An arginine on one of the target's helices sits in the middle of the site studied here, with leucines to one side and a pair of strands to the other. The target is a helix-turn-helix type 11 domain-containing protein from Comamonadaceae, possibly just one domain of it, and the binder is an antibody Fv.

Target sequence: MTFVRPPEKTPEKTLEKTPEKTPNLIITLLRAAPDATISELAQKLGKSDSAIERAIRKLRAEGKLTRIGPAKGGRWQVMG

Starting design: VH: EVQLVESGGGLVQPGGSLRLSCAASGFSLLFFGLHWVRQAPGKGLEWVASIVPLLSKTSYADSVKGRFTISADTSKNTAYLQMNSLRAEDTAVYYCARFDPGDEHYWGQGTLVTVSS VL: DIQMTQSPSSLSASVGDRVTITCRASQSDIYFVAWYQQKPGKAPKLLIYSNDKLASGVPSRFSGSRSGTDFTLTISSLQPEDFATYYCQQVFYYPKTFGQGTKVEIK

Modelled complex:
């Protein structure tokens, strides 16, 4: 079995374009797949549903994400 | 720097098959929508297929459903378009692109597919 | 499927002219439209994304706007390098449909 260690980056004043944290990954994925569910995101990111829910709640509170349409069949709109 | 490089175009007979590749660099393909768009000679742009690799989500234009298959090998950071049962009307320059909503868009240089007897 | 009806299909203009190109979406819930410039033999070049956001490195004479289902690309003062074909694209729903293009020619 070969371990591939993920890259580590020290934050710098000049912004880097790599995904950093779970909220950034959520934003990236919801741009690509606005119909993704909390459960799909949690499973694929290796997080609990509650961790994804908390991240989404924070993104919504910051005005970065909104829900469009009905609860079932609705979509996420990444605000930007 | 984000880059997309297509390869695999060429001349093929009707009913034949061809596989296009899109090598991505400057970002991880795993987390983004990767799209194929084609342009027939002298014609406009036509979306063909898309994949979001992490979520295993694919979509196809009606004109290619059942004949084309999009896939990704994230270990190579590369997407593919398998084109089967090719027809003359599939003749086009094929571009791969990243153009998820709310993000800047990036396009490759294109690869020419010619379907002719 | 969402239709993007682009108008005009072609226009002739002089350097310095204000040019306006419109795409009409076939439904009202379209939130993300992009505009591209394409020159012969080249890939499309992004000008505007998300209706009105200027892409990196694109001159400020290009702007985008939305009114209802009408999306507009404006070139405030046409330059010699702006003679090209322009496309709109909606990128929110599948299929990711393009307008049929507008060729901007020198008068």
């Amino acid at each position: 079995m070969t371990f591939v260690r993920p890259p580590e980056k020290t934050p710098e004043k000049t912004l880097e374009k790599t995904p950093e944290k779970t909220p950034n990954l959520i934003i990236t994925l919801l741009r690509a797949a606005p119909d993704a569910t909390i459960s799909e995101l949690a499973q694929k990111l290796g997080k609990s549903d509650s961790a994804i829910e908390r991240a989404i709640r924070k993104l919504r509170a910051e005005g970065k994400l909104t829900r469009i349409g009905p609860a079932k069949g609705g979509r996420w709109q990444v605000m930007g | 720097e984000v880059q997309l490089v297509e390869s695999g175009g060429g001349l093929v007979q009707p009913g034949g098959s061809l596989r296009l590749s899109c090598a991505a660099s400057g970002f991880s393909l795993l987390f983004f929508g990767l799209h194929w768009v084609r342009q027939a000679p002298g014609k406009g742009l036509e979306w063909v297929a898309s994949i979001v690799p992490l979520l295993s989500k694919t979509s196809y234009a009606d004109s290619v459903k059942g004949r084309f298959t999009i896939s990704a090998d994230t270990s190579k950071n590369t997407a593919y378009l398998q084109m089967n049962s090719l027809r003359a009307e599939d003749t086009a320059v094929y571009y791969c692109a990243r153009f998820d909503p709310g993000d800047e868009h990036y396009w490759g240089q294109g690869t020419l597919v010619t379907v002719s007897s | 499927d969402i239709q993007m009806t682009q108008s005009p299909s072609s226009l002739s203009a002089s350097v310095g002219d204000r040019v306006t190109i419109t795409c009409r979406a076939s439904q009202s819930d379209i939130y993300f439209v992009a505009w591209y410039q394409q020159k012969p033999g080249k890939a499309p070049k992004l000008l505007i994304y998300s209706n009105d956001k200027l892409a990196s490195g694109v001159p400020s004479r290009f702007s985008g706007s939305r009114s209802g289902t009408d999306f507009t690309l404006t070139i405030s003062s046409l330059q010699p390098e702006d003679f090209a074909t322009y496309y709109c694209q909606q990128v929110f729903y599948y299929p990711k449909t393009f307008g049929q293009g507008t060729k901007v020619e020198i008068k």

All structures and binding outcomes here are computed predictions, with no laboratory measurement behind them. H: and L: mark the binder's heavy and light chains, numbered sequentially rather than by an antibody scheme. Unprefixed residues, such as that arginine, Arg31, are the target's. Each mutant is made from, and compared with, the best design so far, called the incumbent.

## Mutant 1

H:Leu54→Val alters a CDR-H2 contact with Leu29 and Lys44, while H:Asp100→Glu and H:Asp103→Asn alter CDR-H3 residues lying against Arg31. Would you keep this mutant or drop it?

Result: Drop it; predicted binding suffers badly. No reliable complex emerges, so although each change looks conservative, none can be singled out.

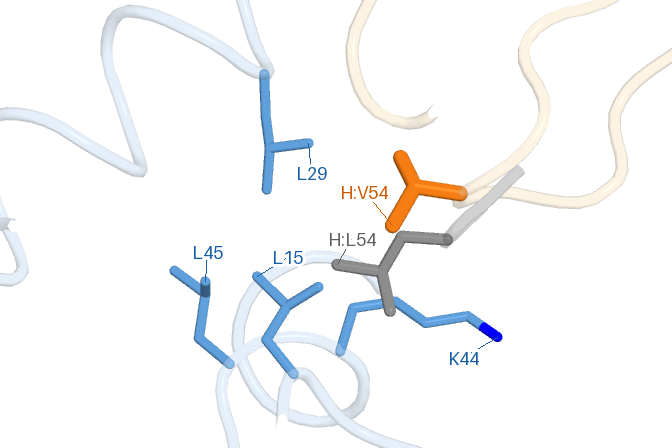
H:Leu54→Val near Leu29 and Lys44, with the old side chain gray, the new one orange and target residues blue. Only one of the repeated predictions is pictured each time, with dashes for its possible hydrogen bonds; some don't hold up in repeat predictions, and the text doesn't count them.

## Mutant 2

H:Gly102 in CDR-H3 only grazes Arg31. Does H:Gly102→Trp improve binding?

Result: No, predicted binding is far worse, and the antibody finds no convincing placement. The loop may need glycine's flexibility, or lack room for an indole.

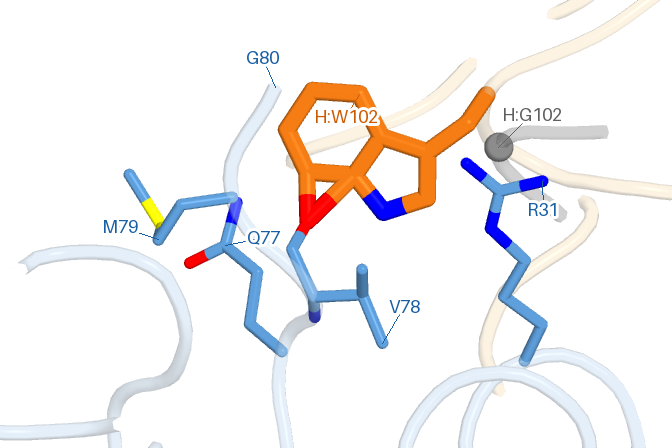
H:Gly102→Trp with Arg31 and Gln77 through Gly80.

## Mutant 3

H:Phe32→Asn, H:Asp103→Ile and L:Tyr93→Glu replace residues resting on Thr28, Arg31 and Arg75, respectively. Does the mutant hold on as well as before?

Result: Yes, about as well in the prediction. The binder shifts, and H:Asn32 only brushes Thr28 and Ala32, while H:Ile103 still meets Arg31. L:Glu93 forms a salt bridge with Arg75, and L:Tyr94 hydrogen-bonds to the Ala32 backbone. Gains and losses may cancel.

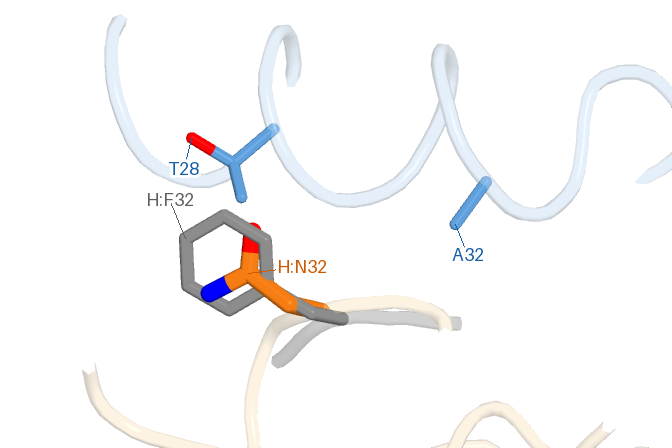
H:Phe32→Asn beside Thr28 and Ala32.

## Mutant 4

H:Asp103 lies against Arg31. Is H:Asp103→Pro a neutral change?

Result: No, it is predicted to be beneficial, and this becomes the incumbent. The proline hardly reaches Arg31, but in the adjusted pose H:Pro101 packs against that arginine and hydrogen-bonds to it through its backbone. L:Phe92 also gains Trp76. Proline probably helps by shaping the loop so that a neighbor fits better.

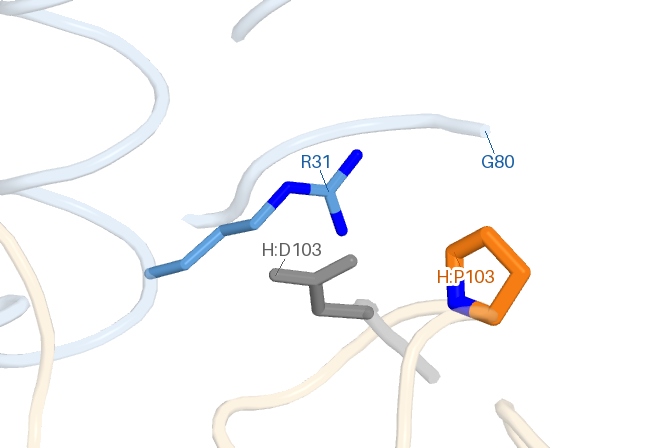
H:Asp103→Pro with Arg31 and Gly80.

## Mutant 5

The CDR-H1 ring of H:Phe32 rests on Thr28. Would H:Phe32→Arg make a stronger or a weaker candidate?

Result: Weaker, by prediction. The arginine still reaches Thr28, but the binder moves, parting H:Pro101 from Arg31 and H:Asp100 from Ala32. A long, charged side chain may seat the neighboring CDR-H3 less well.

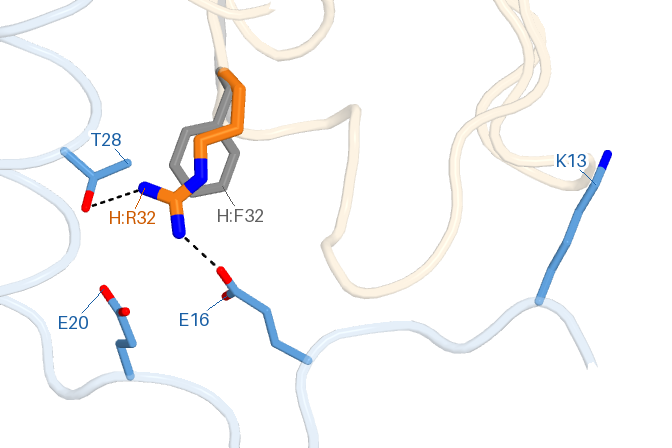
H:Phe32→Arg with Thr28, Lys13, Glu16 and Glu20.

## Mutant 6

H:Ser28→Asp and H:Leu34→Met in CDR-H1 come with H:Thr58→Ile in CDR-H2, all at positions without steady target contact. Do they bring about stronger binding?

Result: No; computed binding roughly matches the incumbent's. The pose moves, but the new residues also stay off the target, which likely explains the tie.

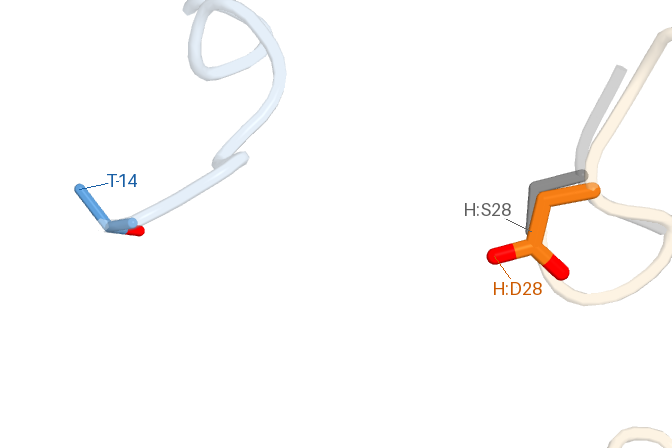
H:Ser28→Asp with Thr14.

## Mutant 7

H:Pro101 packs against Arg31 and makes a backbone hydrogen bond to it. Would you keep H:Pro101→Gln or drop it?

Result: Either way; predicted binding hardly moves, and the incumbent stays. Glutamine bonds backbone to backbone with Arg31, and adds hydrogen bonds to Gln77 and the backbones of Leu30, Trp76 and Val78. The contacts don't explain the tie, though burying an amide and giving up proline's rigidity could offset them.

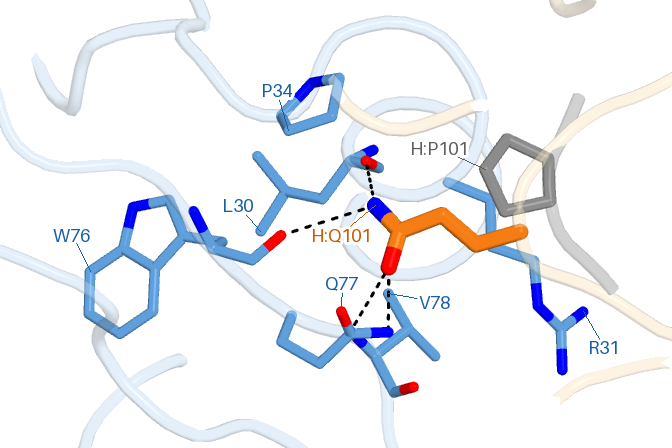
H:Pro101→Gln among Leu30, Arg31, Trp76, Gln77 and Val78.

## Mutant 8

H:Asp100 sits against Arg31 and Ala32. Does H:Asp100→Val improve binding?

Result: No, modelled binding is much worse. Valine touches only Arg31, the binder shifts, and H:Pro101 loses its hydrogen bond. Aspartate's shape and charge may hold the loop in place beside the arginine.

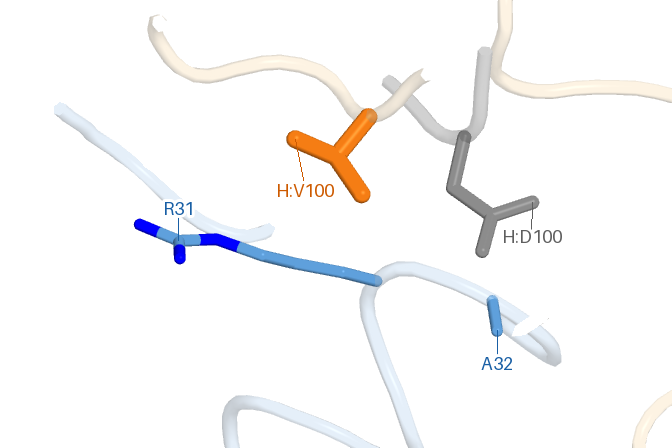
H:Asp100→Val beside Arg31 and Ala32.

## Mutant 9

H:Phe31 in CDR-H1 leans on Leu25. With H:Phe31→Gln, does the antibody hold on as well as before?

Result: No, it is expected to hold less well. Glutamine still meets Leu25, but the shifted pose separates H:Leu54 from Lys44 and L:Phe92 from Ile68. An amide is probably a poorer partner for leucine than a nonpolar ring.

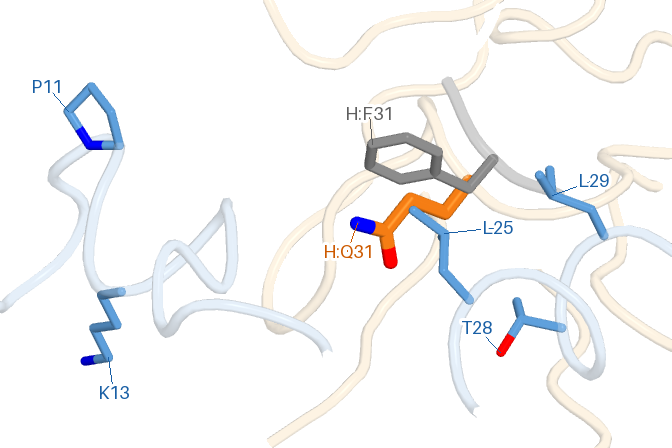
H:Phe31→Gln near Leu25, Thr28 and Leu29.

## Mutant 10

H:Val52 in CDR-H2 touches Ala32. Is H:Val52→Arg neutral?

Result: No, it is predicted to be severely detrimental, leaving no trustworthy pose. This nonpolar spot probably cannot accommodate so long a side chain or its charge.

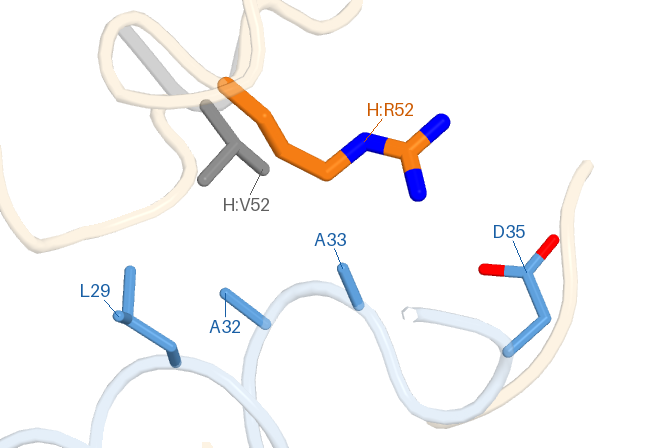
H:Val52→Arg laid onto the earlier design's pose, with Leu29, Ala32, Ala33 and Asp35.

## Mutant 11

H:Phe32→Trp enlarges the ring lying on Thr28. Is this a stronger or a weaker candidate?

Result: Much weaker, the prediction suggests. Tryptophan keeps Thr28, but the binder is displaced and L:Phe92 loses Pro34. The wider ring may not fit without tilting the antibody.

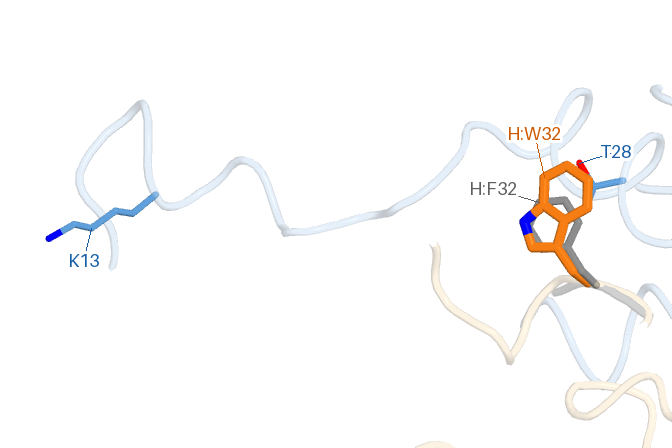
H:Phe32→Trp with Thr28 and Lys13.

## Mutant 12

H:Phe27→Ile changes a residue with no steady target contact, H:Phe32→Met replaces the ring on Thr28, and H:Ser56→Ile changes one that skims Lys44. Does stronger binding follow?

Result: No, predicted binding weakens sharply. H:Met32 leaves Thr28 and just brushes Ala32, H:Ile56 still skims Lys44, and H:Lys57 slips off Ala33. Mutant 3 tolerated losing the ring at H:32, so the other changes may share responsibility.

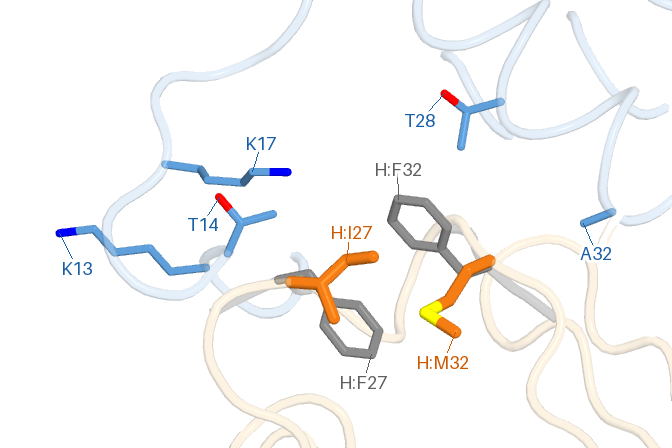
H:Phe32→Met and H:Phe27→Ile with Thr28, Ala32, Lys13 and Lys17.

## Mutant 13

H:Gly26→Ser lies off the interface, H:Phe31→Gln replaces the ring on Leu25, and L:Tyr31→Phe alters a CDR-L1 contact with Ile68. Keep or drop?

Result: Drop it; computed binding suffers. H:Gln31 touches Leu25 and Thr28, and L:Phe31 keeps Ile68, but H:Leu54 loses Lys44 and L:Phe92 loses Trp76. The glutamine was unfavorable alone, and its companions do not rescue it.

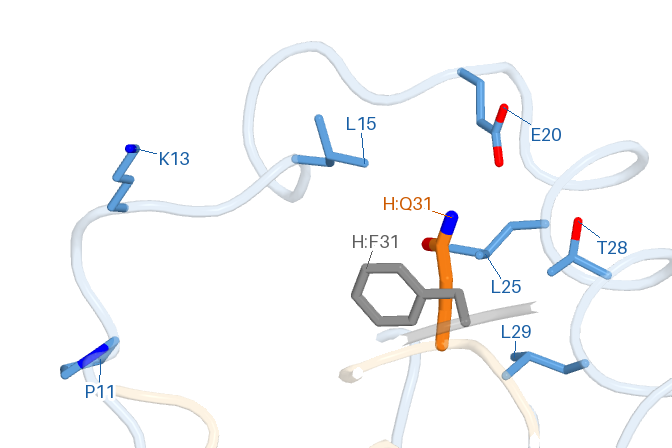
H:Phe31→Gln among Leu25, Thr28, Leu29 and Lys13.

## Mutant 14

H:Ser28→Asp lies off the interface, H:Pro101→Gln sits at Arg31, and L:Phe32→Ile replaces a CDR-L1 ring on Gln77. Do they improve binding?

Result: Yes, according to the prediction, and all three pass into the new incumbent. H:Gln101 again bonds to the backbones of Leu30, Arg31, Trp76 and Val78. L:Ile32 retains Gln77, and as the pose shifts, L:Ile30 takes over Ile68 from L:Tyr31. Both heavy-chain changes appeared in earlier ties, so the smaller L:Ile32 may let them settle better, but it is never tested alone.

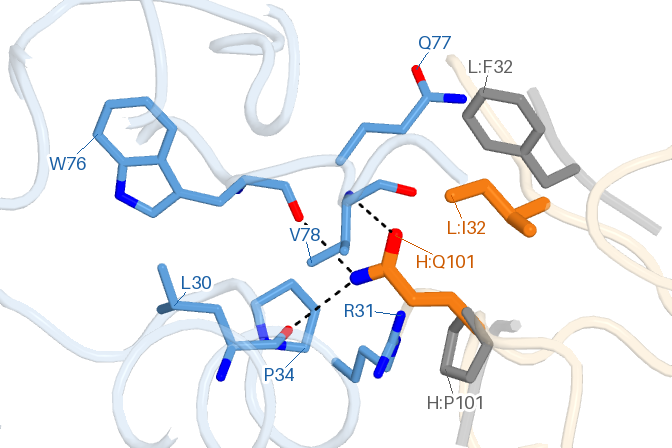
H:Pro101→Gln and L:Phe32→Ile with Leu30, Arg31, Trp76, Gln77 and Val78.

## Mutant 15

H:Val52→Leu lengthens the side chain touching Ala32. Does the mutant hold on as well as before?

Result: Yes, about as well in the model, and the incumbent stays. Leucine reaches Leu29 instead, while H:Leu55 loses it. One nonpolar contact seems simply to replace another.

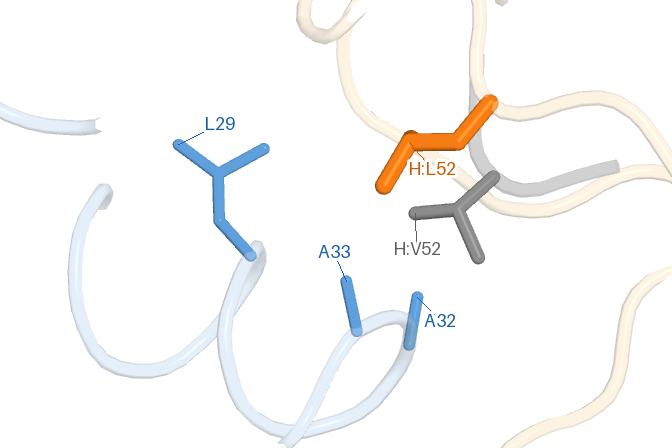
H:Val52→Leu with Leu29, Ala32 and Ala33.

## Mutant 16

H:Phe32→Tyr adds a hydroxyl to the ring on Thr28. H:Lys57→Arg replaces a CDR-H2 residue that touches Ala33 and pairs with Glu40, and L:Lys53→Asn lies off the interface in CDR-L2. Is the combination neutral?

Result: No, it is predicted to be beneficial, and all three are kept. H:Tyr32 stays on Thr28, while H:Arg57 keeps Ala33 and forms salt bridges with both Asp35 and Glu40. H:Leu55 gains Glu40, and the L:Phe92 backbone hydrogen-bonds to Arg75. Arginine's broad charged tip plausibly suits the paired acids, though no mutant isolates its effect.

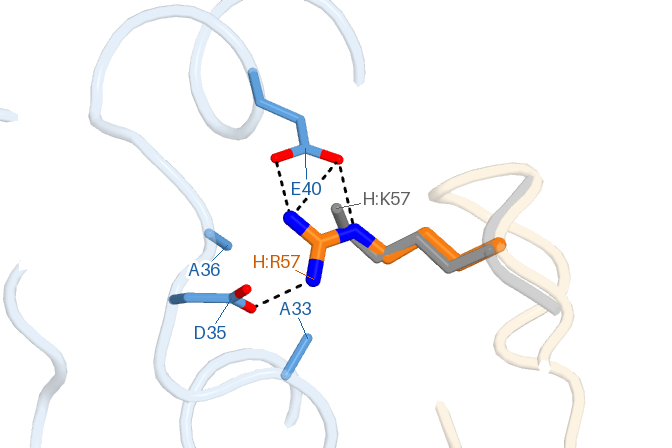
H:Lys57→Arg with Ala33, Asp35, Ala36 and Glu40, the old binder laid onto the new pose.

## What the target wants

Mutant 16 is the best design, with a confidently modelled interface and far better predicted binding than the start. It carries H:Ser28→Asp, H:Phe32→Tyr, H:Lys57→Arg, H:Pro101→Gln, H:Asp103→Pro, L:Phe32→Ile and L:Lys53→Asn.

Final design: VH: EVQLVESGGGLVQPGGSLRLSCAASGFDLLFYGLHWVRQAPGKGLEWVASIVPLLSRTSYADSVKGRFTISADTSKNTAYLQMNSLRAEDTAVYYCARFDQGPEHYWGQGTLVTVSS VL: DIQMTQSPSSLSASVGDRVTITCRASQSDIYIVAWYQQKPGKAPKLLIYSNDNLASGVPSRFSGSRSGTDFTLTISSLQPEDFATYYCQQVFYYPKTFGQGTKVEIK

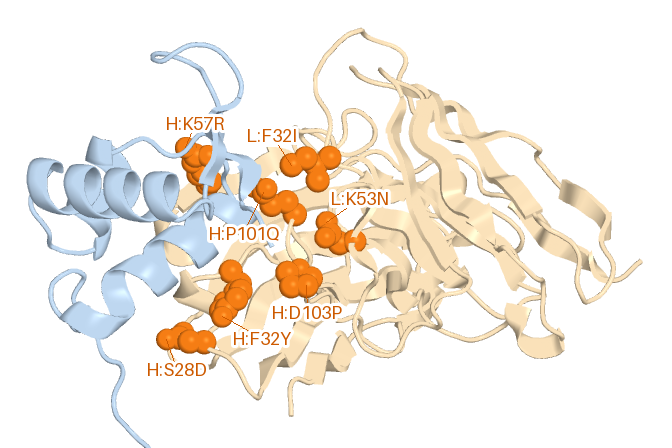
The whole final complex, with the target pale blue, the binder pale orange and side chains that differ from the start as orange spheres.

Around Arg31, the predictions favor a carefully shaped CDR-H3: aspartate at H:100, glycine at H:102 and proline at H:103. Glutamine at H:101 reaches exposed target backbone, but is part of a gain only alongside other changes.

Along the helix bearing Leu25, Thr28 and Leu29, they favor phenylalanine at H:31, phenylalanine or tyrosine at H:32, and valine or leucine at H:52. The leucines at H:54 and H:55 cover Leu29 and Lys44, and a positive side chain at H:57, arginine in the best design, faces Asp35 and Glu40.

On the strands, the best model places isoleucines at L:30 and L:32 against Ile68 and Gln77. Aromatics at L:92 and L:93 meet Arg75, with L:Phe92 also covering Pro34, Ile68 and Trp76.

The predictions disfavor tryptophan or arginine at H:32, arginine at H:52, glutamine at H:31, valine at H:100 and tryptophan at H:102. Several of these keep their local contact yet cost contacts elsewhere, so judge each change by the whole interface.